Client: The site on this target, an Impact N-terminal domain-containing protein from Yarrowia, mixes lysines and an arginine with valines and aromatic rings. How does a nanobody satisfy charged and greasy groups together?

The target sequence is: MLKHTKTGAKTLQRAYSSSTNTWTVSQTITDKKSVFVGRAIHISSESDAKEKLQQLWADKSMKKATHQIYAWKSGNESGFDNGGEAPGGSKLMELLSKRDDGVLVLVTRWYGGVSIGGARFRHIVRCGQEALTQLK

The starting nanobody is: QVQLQESGGGLVQAGGSLRLSCAGSGRFDDILDMAWFRQAPGKEREFVSSILWGEGAAVYRDSVKGRFTIARDNAANAVYLQMNSLKPEDTAVYYCAALDLSDLKEYWGQGTQVTVSS

Computed backbone of the complex, before any changes:
Amino acid sequence: MLKHTKTGAKTLQRAYSSSTNTWTVSQTITDKKSVFVGRAIHISSESDAKEKLQQLWADKSMKKATHQIYAWKSGNESGFDNGGEAPGGSKLMELLSKRDDGVLVLVTRWYGGVSIGGARFRHIVRCGQEALTQLK
Amino acid sequence: QVQLQESGGGLVQAGGSLRLSCAGSGRFDDILDMAWFRQAPGKEREFVSSILWGEGAAVYRDSVKGRFTIARDNAANAVYLQMNSLKPEDTAVYYCAALDLSDLKEYWGQGTQVTVSS
């Protein structure tokens, strides 16, 4: 029979490896005409963080985004960018304060012209936390 | 101007499987994601799963992880939901949605009924 088609560790390794080198992603949040998506990934350095952001931002949908809010931490170094949504980046940095691994969290916003006030920060934090929770 | 049509719903016994399909038409140039939502009688519509249209990353509600799998076919403007190990609590109308970045609107199908009997 055909029971010999099962592949073992190599197939599992590729799936697991994709989670290590692959962005986790939050549920998309829509509030009026604003859209938020959170992403997180492990990093080994600041330059690794910047390279991973540059690769991601080449995508068509990311070029349409109005705000890119991110924070990263690696060893004794850290940084953030409010992406025009101060203090969104520093709030993402607060999510990283309790971690001791190398990590980058990004929240992307597409703004459609309708203000949502302070709710945007709740969405930024929620998206960031949801993406971070999926990292191992 | 995105139109979505779901199919594949039906009646199935607990432990069974169904595969839902959602066919899209219209302009798909700027779709961020496609998603499945569901609504049981007397309850609010709830998120089930989504997939980013460009990179294919998928998100699942916790109660369906490991049982449901979302997949996309960009060439066909389609998304699918493979539902395994179905439970009576999965009974709902399942809706397909697409989020279009060109107008920042969510477009919805009309829904397909899934009924899981014990």

Consultant: By matching each patch in charge and shape. All structures and outcomes here are model predictions, and experiments might disagree. Numbering runs sequentially along each chain, without an antibody scheme. Each step mutates the baseline, the best binder so far.

Client: True or false: L32H/A57W/L104V would favor binding.

Consultant: False; predicted binding falls sharply, with no reliable pose. In the baseline, binder Leu32 in CDR1 rests on target Trp110, Ala57 in CDR2 meets target Val25, and Leu104 in CDR3 grazes the site. Histidine may be too polar or tryptophan too bulky.

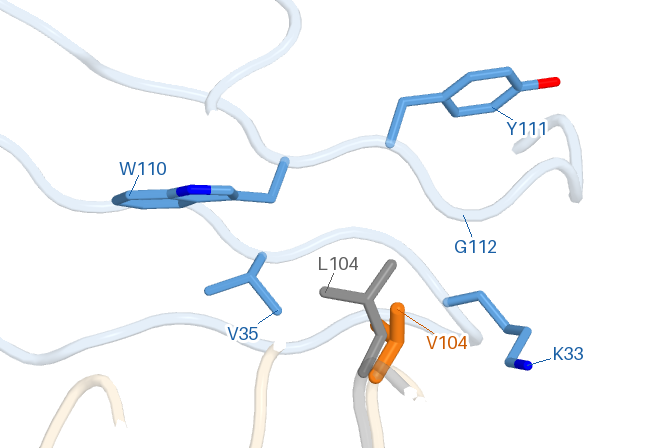
L104V overlaid on the baseline pose near target Val35 and Trp110, with the old side chain gray, the new orange and target residues blue. Here and below, any dashes link polar atoms that lie close in one sampled model; the text follows the consensus of the predictions, so the two can differ.

Client: Is D29Q/V59L/D103E worth it?

Consultant: Probably not; a steep drop is predicted, and no convincing complex forms. Binder Asp29 had a backbone hydrogen bond with target Lys60, Val59 lay against target Val25 and Gln27, and Asp103 brushed target Lys33. Each replacement is longer, which may spoil the fit.

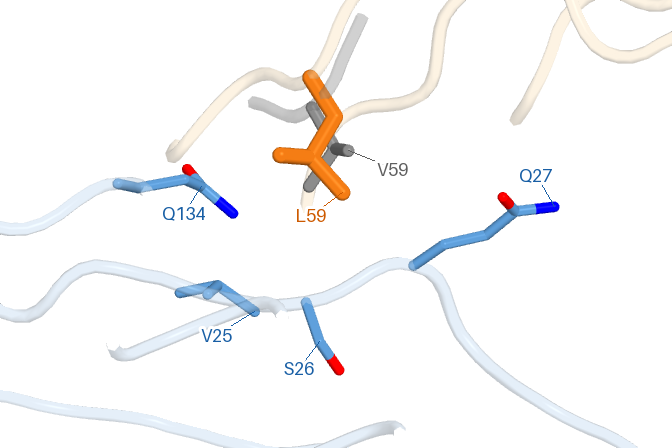
V59L beside target Val25, Ser26 and Gln27.

Client: Could D29S/L99G/D103E cost the binder some grip?

Consultant: Yes, the modelled grip loosens greatly, leaving the pose uncertain. Glycine removes the CDR3 side chain covering target Val35 and makes the loop more flexible. That may matter, though the binder's contacts with target Lys60 and Lys33 are also at stake.

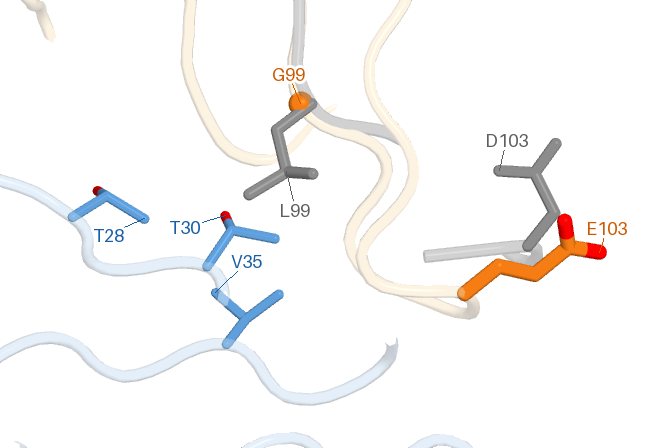
L99G and D103E overlaid on the baseline pose near target Thr28, Thr30 and Val35.

Client: True or false: E55D/A58T would favor binding.

Consultant: True; a gain is predicted, and this becomes the baseline. Binder Asp55 keeps glutamate's salt bridge to target Arg39, while Thr58, like alanine, only skims target Val25. A shorter acid may sacrifice less freedom on binding, but these unchanged contacts don't explain the gain.

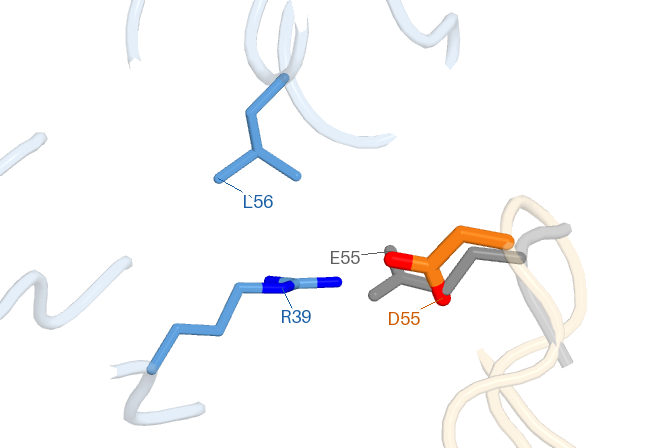
E55D beside target Arg39 and Leu56.

Client: Would L52R/A57V/D103E be worthwhile?

Consultant: Probably not; predicted binding is far weaker, with no settled pose. Binder Leu52 and Ala57 both sat against target Val25, and Asp103 had a backbone hydrogen bond with target Lys33. Arginine plausibly suits that greasy valine poorly, especially with target Arg39 nearby.

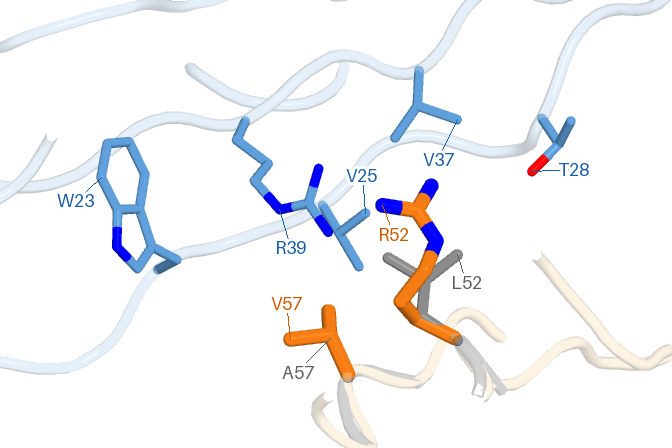
L52R and A57V overlaid on the baseline pose near target Val25, Val37 and Arg39.

Client: Might L99A/L101S/L104Q loosen the hold?

Consultant: Yes, severely in the prediction, which offers no dependable pose. Binder Leu99 covered target Val35, Leu101 met target Ser61 and Trp110, and Leu104 leaned on target Lys33. Smaller or polar replacements probably strip too much nonpolar surface from CDR3.

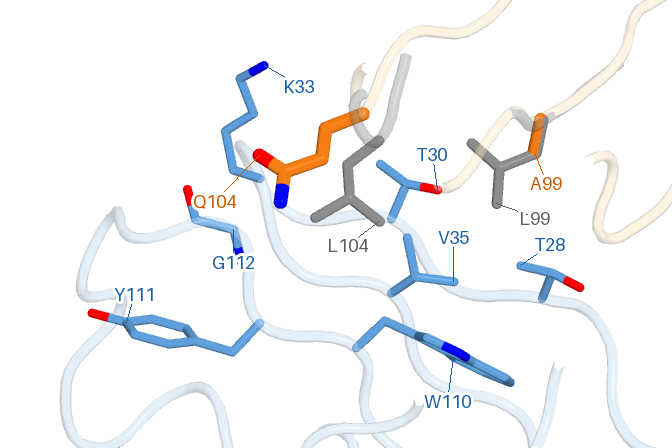
L104Q and L99A overlaid on the baseline pose near target Lys33, Val35 and Trp110.

Client: True or false: D30T/V59A would favor binding.

Consultant: False; computed binding drops heavily, and the binder finds no clear placement. Its Asp30 formed salt bridges with target Lys60 and Lys64, which neutral threonine cannot replace. Alanine also has less reach than binder Val59, which spanned target Val25, Ser26 and Gln27.

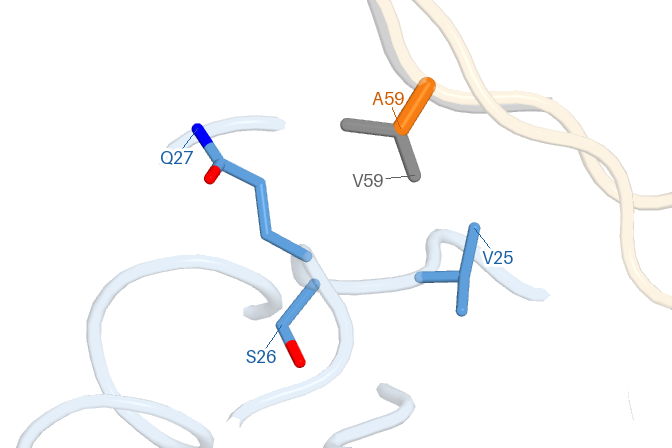
V59A overlaid on the baseline pose beside target Val25, Ser26 and Gln27.

Client: Is D29W/L32H/L52W worth making?

Consultant: Probably not; a large loss is expected, with no credible pose. Tryptophans may crowd the binder's contacts with target Lys60 and Val25, while histidine again replaces the leucine against target Trp110. The blame cannot be divided.

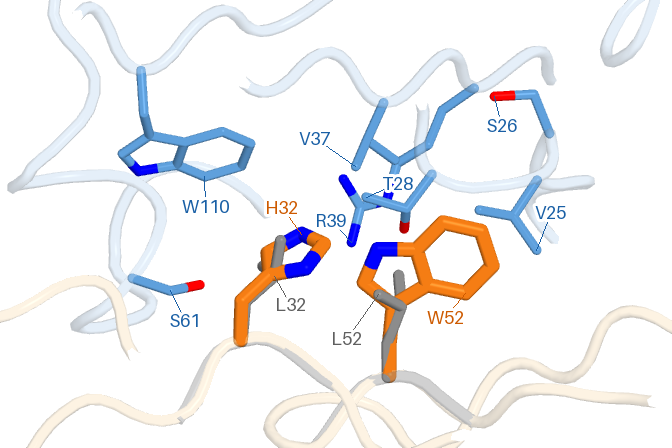
L52W and L32H overlaid on the baseline pose near target Val25, Val37 and Trp110.

Client: Could D29P/L32D/K105E weaken the grip?

Consultant: Yes, the predicted grip is much weaker and the pose unresolved. Proline may distort the CDR1 backbone by target Lys60, and aspartate puts charge where leucine met target Trp110. Binder Lys105 had only grazed target Lys33.

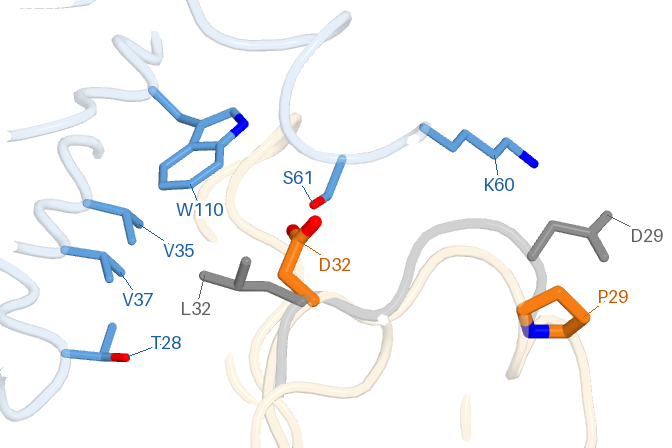
L32D and D29P overlaid on the baseline pose near target Lys60, Ser61 and Trp110.

Client: True or false: D29R/D33K/D55S would favor binding.

Consultant: False; predicted binding plunges, without a trustworthy pose. The binder loses aspartates that hydrogen-bonded with target Lys60 and Thr28 and paired with target Arg39. Trading them for basic or neutral residues probably clashes with the site's positive charge.

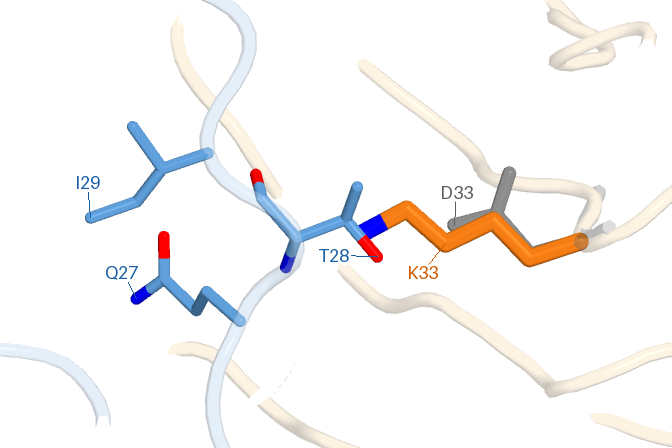
D33K overlaid on the baseline pose near target Gln27, Thr28 and Ile29.

Client: Would G54N/V59A/L99R pay off?

Consultant: Probably, yes; a large gain is predicted, making this the baseline. Binder Asn54 hydrogen-bonds to target Asp59, which glycine hardly reached. Arg99 leaves target Val35 to lie against target Thr28 and hydrogen-bond to its backbone. Ala59 retains only target Val25, and binder Asp29 loses its bond with target Lys60. The new polar contacts may outweigh those losses.

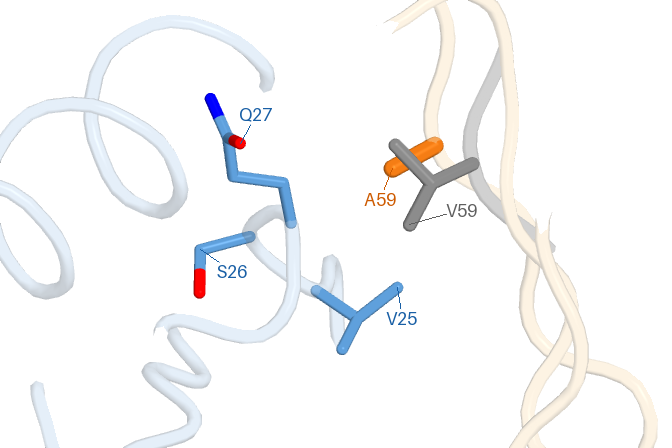
V59A beside target Val25, Ser26 and Gln27.

Client: Could A59V/D103T/E106R cost some grip?

Consultant: Yes, a great deal in the model, and the pose shifts. Binder Val59 regains target Ser26 and Gln27, and Arg99 picks up target Thr30 and Val35. But positions 103 and 106 let go of target Lys33 and Thr30, while binder Asp30 loses its bridge to target Lys64, Asp33 its bond to target Thr28, and Leu52 its contact with target Val25.

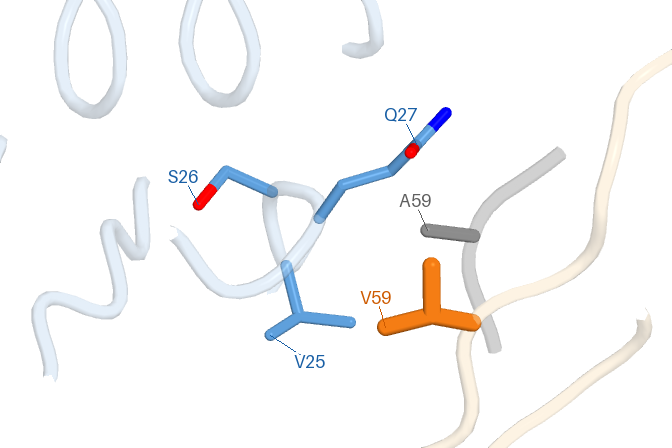
A59V beside target Val25, Ser26 and Gln27.

Client: True or false: N54G/T58A/R99L would favor binding.

Consultant: False; predicted binding declines. Binder Gly54 gives up the hydrogen bond to target Asp59, and Leu99 trades target Thr28 for Val35. Position 58 stays marginal, so the lost hydrogen bonds are the likelier cause.

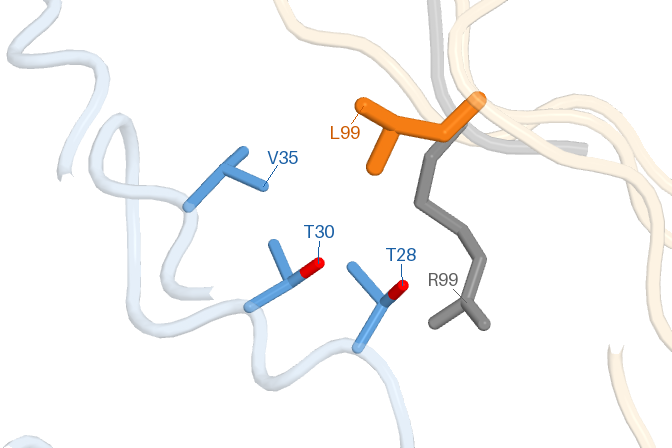
R99L near target Thr28, Thr30 and Val35.

Client: Is A59V/R99L worth it?

Consultant: Probably not; binding is predicted to fall a long way. Binder Val59 recovers target Ser26 and Gln27, Leu99 returns to target Val35, and Asn54 nestles against target Asp59. Arginine's bond to target Thr28 disappears, though the contacts hardly explain so large a loss.

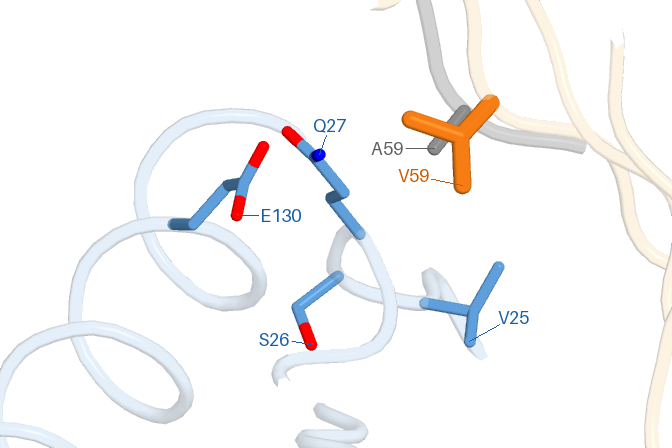
A59V near target Val25, Ser26 and Gln27.

Client: Could A59V/R99L/E106R loosen the grip?

Consultant: No, the predicted grip tightens, and this becomes the baseline. Binder Val59 and Leu99 make the same contacts as in the previous step, and Asp29 regains its backbone bond with target Lys60. E106R alone separates the two variants, so it earns the credit here. Yet Arg106 only brushes target Thr28 and Thr30, where glutamate rested on Thr30. Its effect may be indirect, and seems to depend on context, since it also appeared in A59V/D103T/E106R.

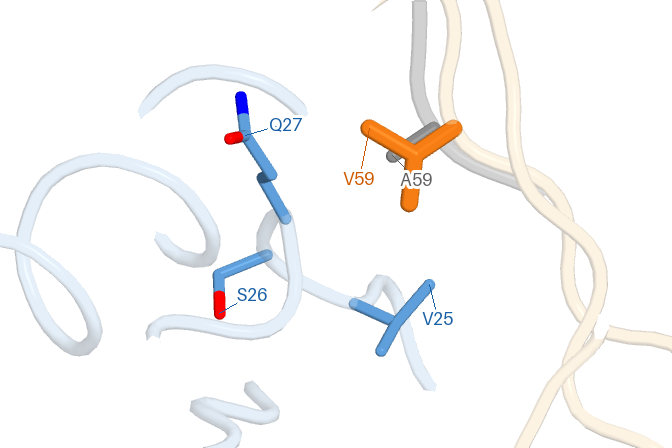
A59V alongside target Val25, Ser26 and Gln27.

Client: True or false: L52V/A57S/L101F would favor binding.

Consultant: True; stronger binding is predicted, so these mutations carry forward. Binder Phe101 leaves target Trp110 and lies along helix residues Lys60, Ser61 and Lys64. Val52 keeps target Val25, Ser57 eases off it, and Leu99 adds target Thr30. The salt bridges from binder Asp30 to target Lys64 and Asp55 to target Arg39 disappear. The ring's contact with the lysines' greasy stems may compensate, but no variant isolates it.

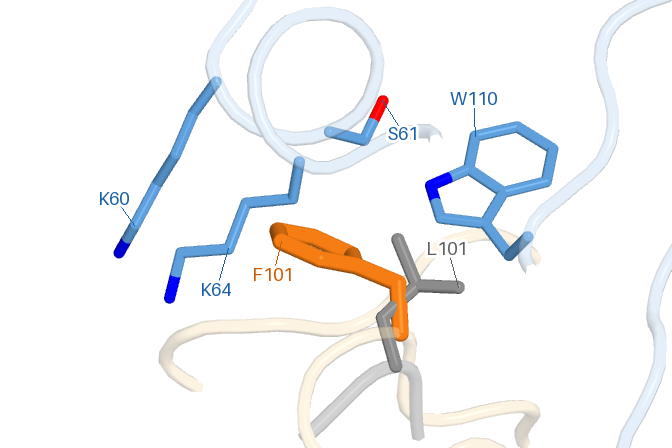
L101F near target Lys60, Ser61, Lys64 and Trp110.

Client: Would L32F/L99F be worthwhile?

Consultant: Probably not; predicted binding is far poorer, in a different pose. Binder Phe32 abandons target Trp110 for Arg126, Gln129 and Glu130, while Phe99 leaves target Thr30 and Val35 for Gln129. The rings together may not fit where the leucines sat.

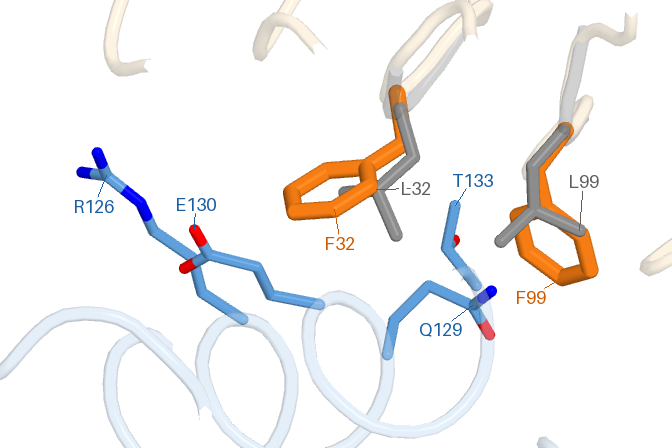
L32F and L99F near target Arg126, Gln129 and Glu130, with the old binder overlaid.

Client: Could S57T/V59T/L104F cost the binder some grip?

Consultant: Yes, the computed grip loosens greatly. Binder Thr57 moves onto target Val25. Thr59 hydrogen-bonds to that valine's backbone and to target Gln134, but drops Ser26 and Gln27. Phe104 keeps target Trp110 and trades Val35 for Lys33, Tyr111 and Gly112. Binder Asp30 even regains its bridge to target Lys64, so the contacts don't readily explain the loss.

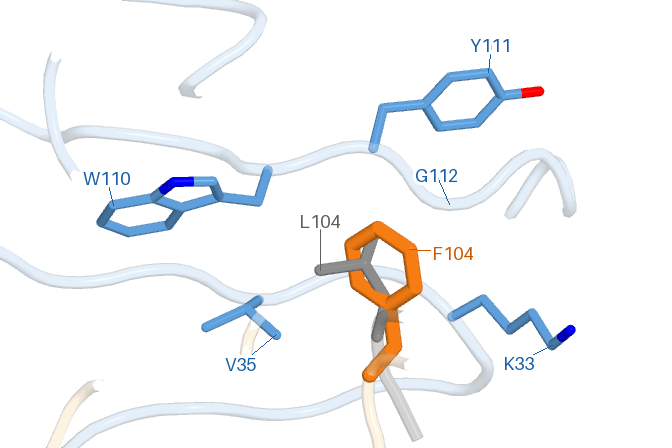
L104F near target Lys33, Val35, Trp110 and Tyr111.

Client: Which design comes out best?

Consultant: The one carrying L52V/G54N/E55D/A57S/A58T/L101F/E106R, predicted to bind far better than the start, with a confidently modelled interface.

Its sequence is: QVQLQESGGGLVQAGGSLRLSCAGSGRFDDILDMAWFRQAPGKEREFVSSIVWNDGSTVYRDSVKGRFTIARDNAANAVYLQMNSLKPEDTAVYYCAALDFSDLKRYWGQGTQVTVSS

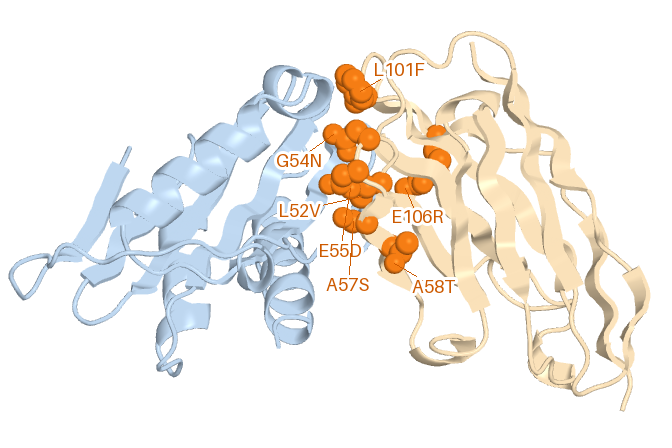
The final complex, with the target pale blue, the binder pale orange and side chains that differ from the start as orange spheres.

Client: So what does this target want from a binder?

Consultant: The predictions favor modest aliphatic side chains over its exposed nonpolar patches: binder Leu32 on target Trp110, Leu104 on Val35 and Trp110, Leu99 on Thr30 and Val35, and Val52 and Val59 on Val25. Aromatic rings fit at binder Phe101, along the target's lysine-bearing helix, and framework Phe47, against target Gln27.

Polar partners complete the interface: binder Asp29 and Asp30 at target Lys60, Asp33 at target Thr28, and Asn54 at target Asp59. Binder position 99 depends on its company, with arginine faring well alongside Ala59, and leucine alongside Val59 and Arg106.

The predictions argue against replacing binder Leu32, removing the CDR1 acids, putting large residues at 52 or 57, and stripping CDR3 of its nonpolar side chains. Those warnings come from combined mutations, so each is tentative.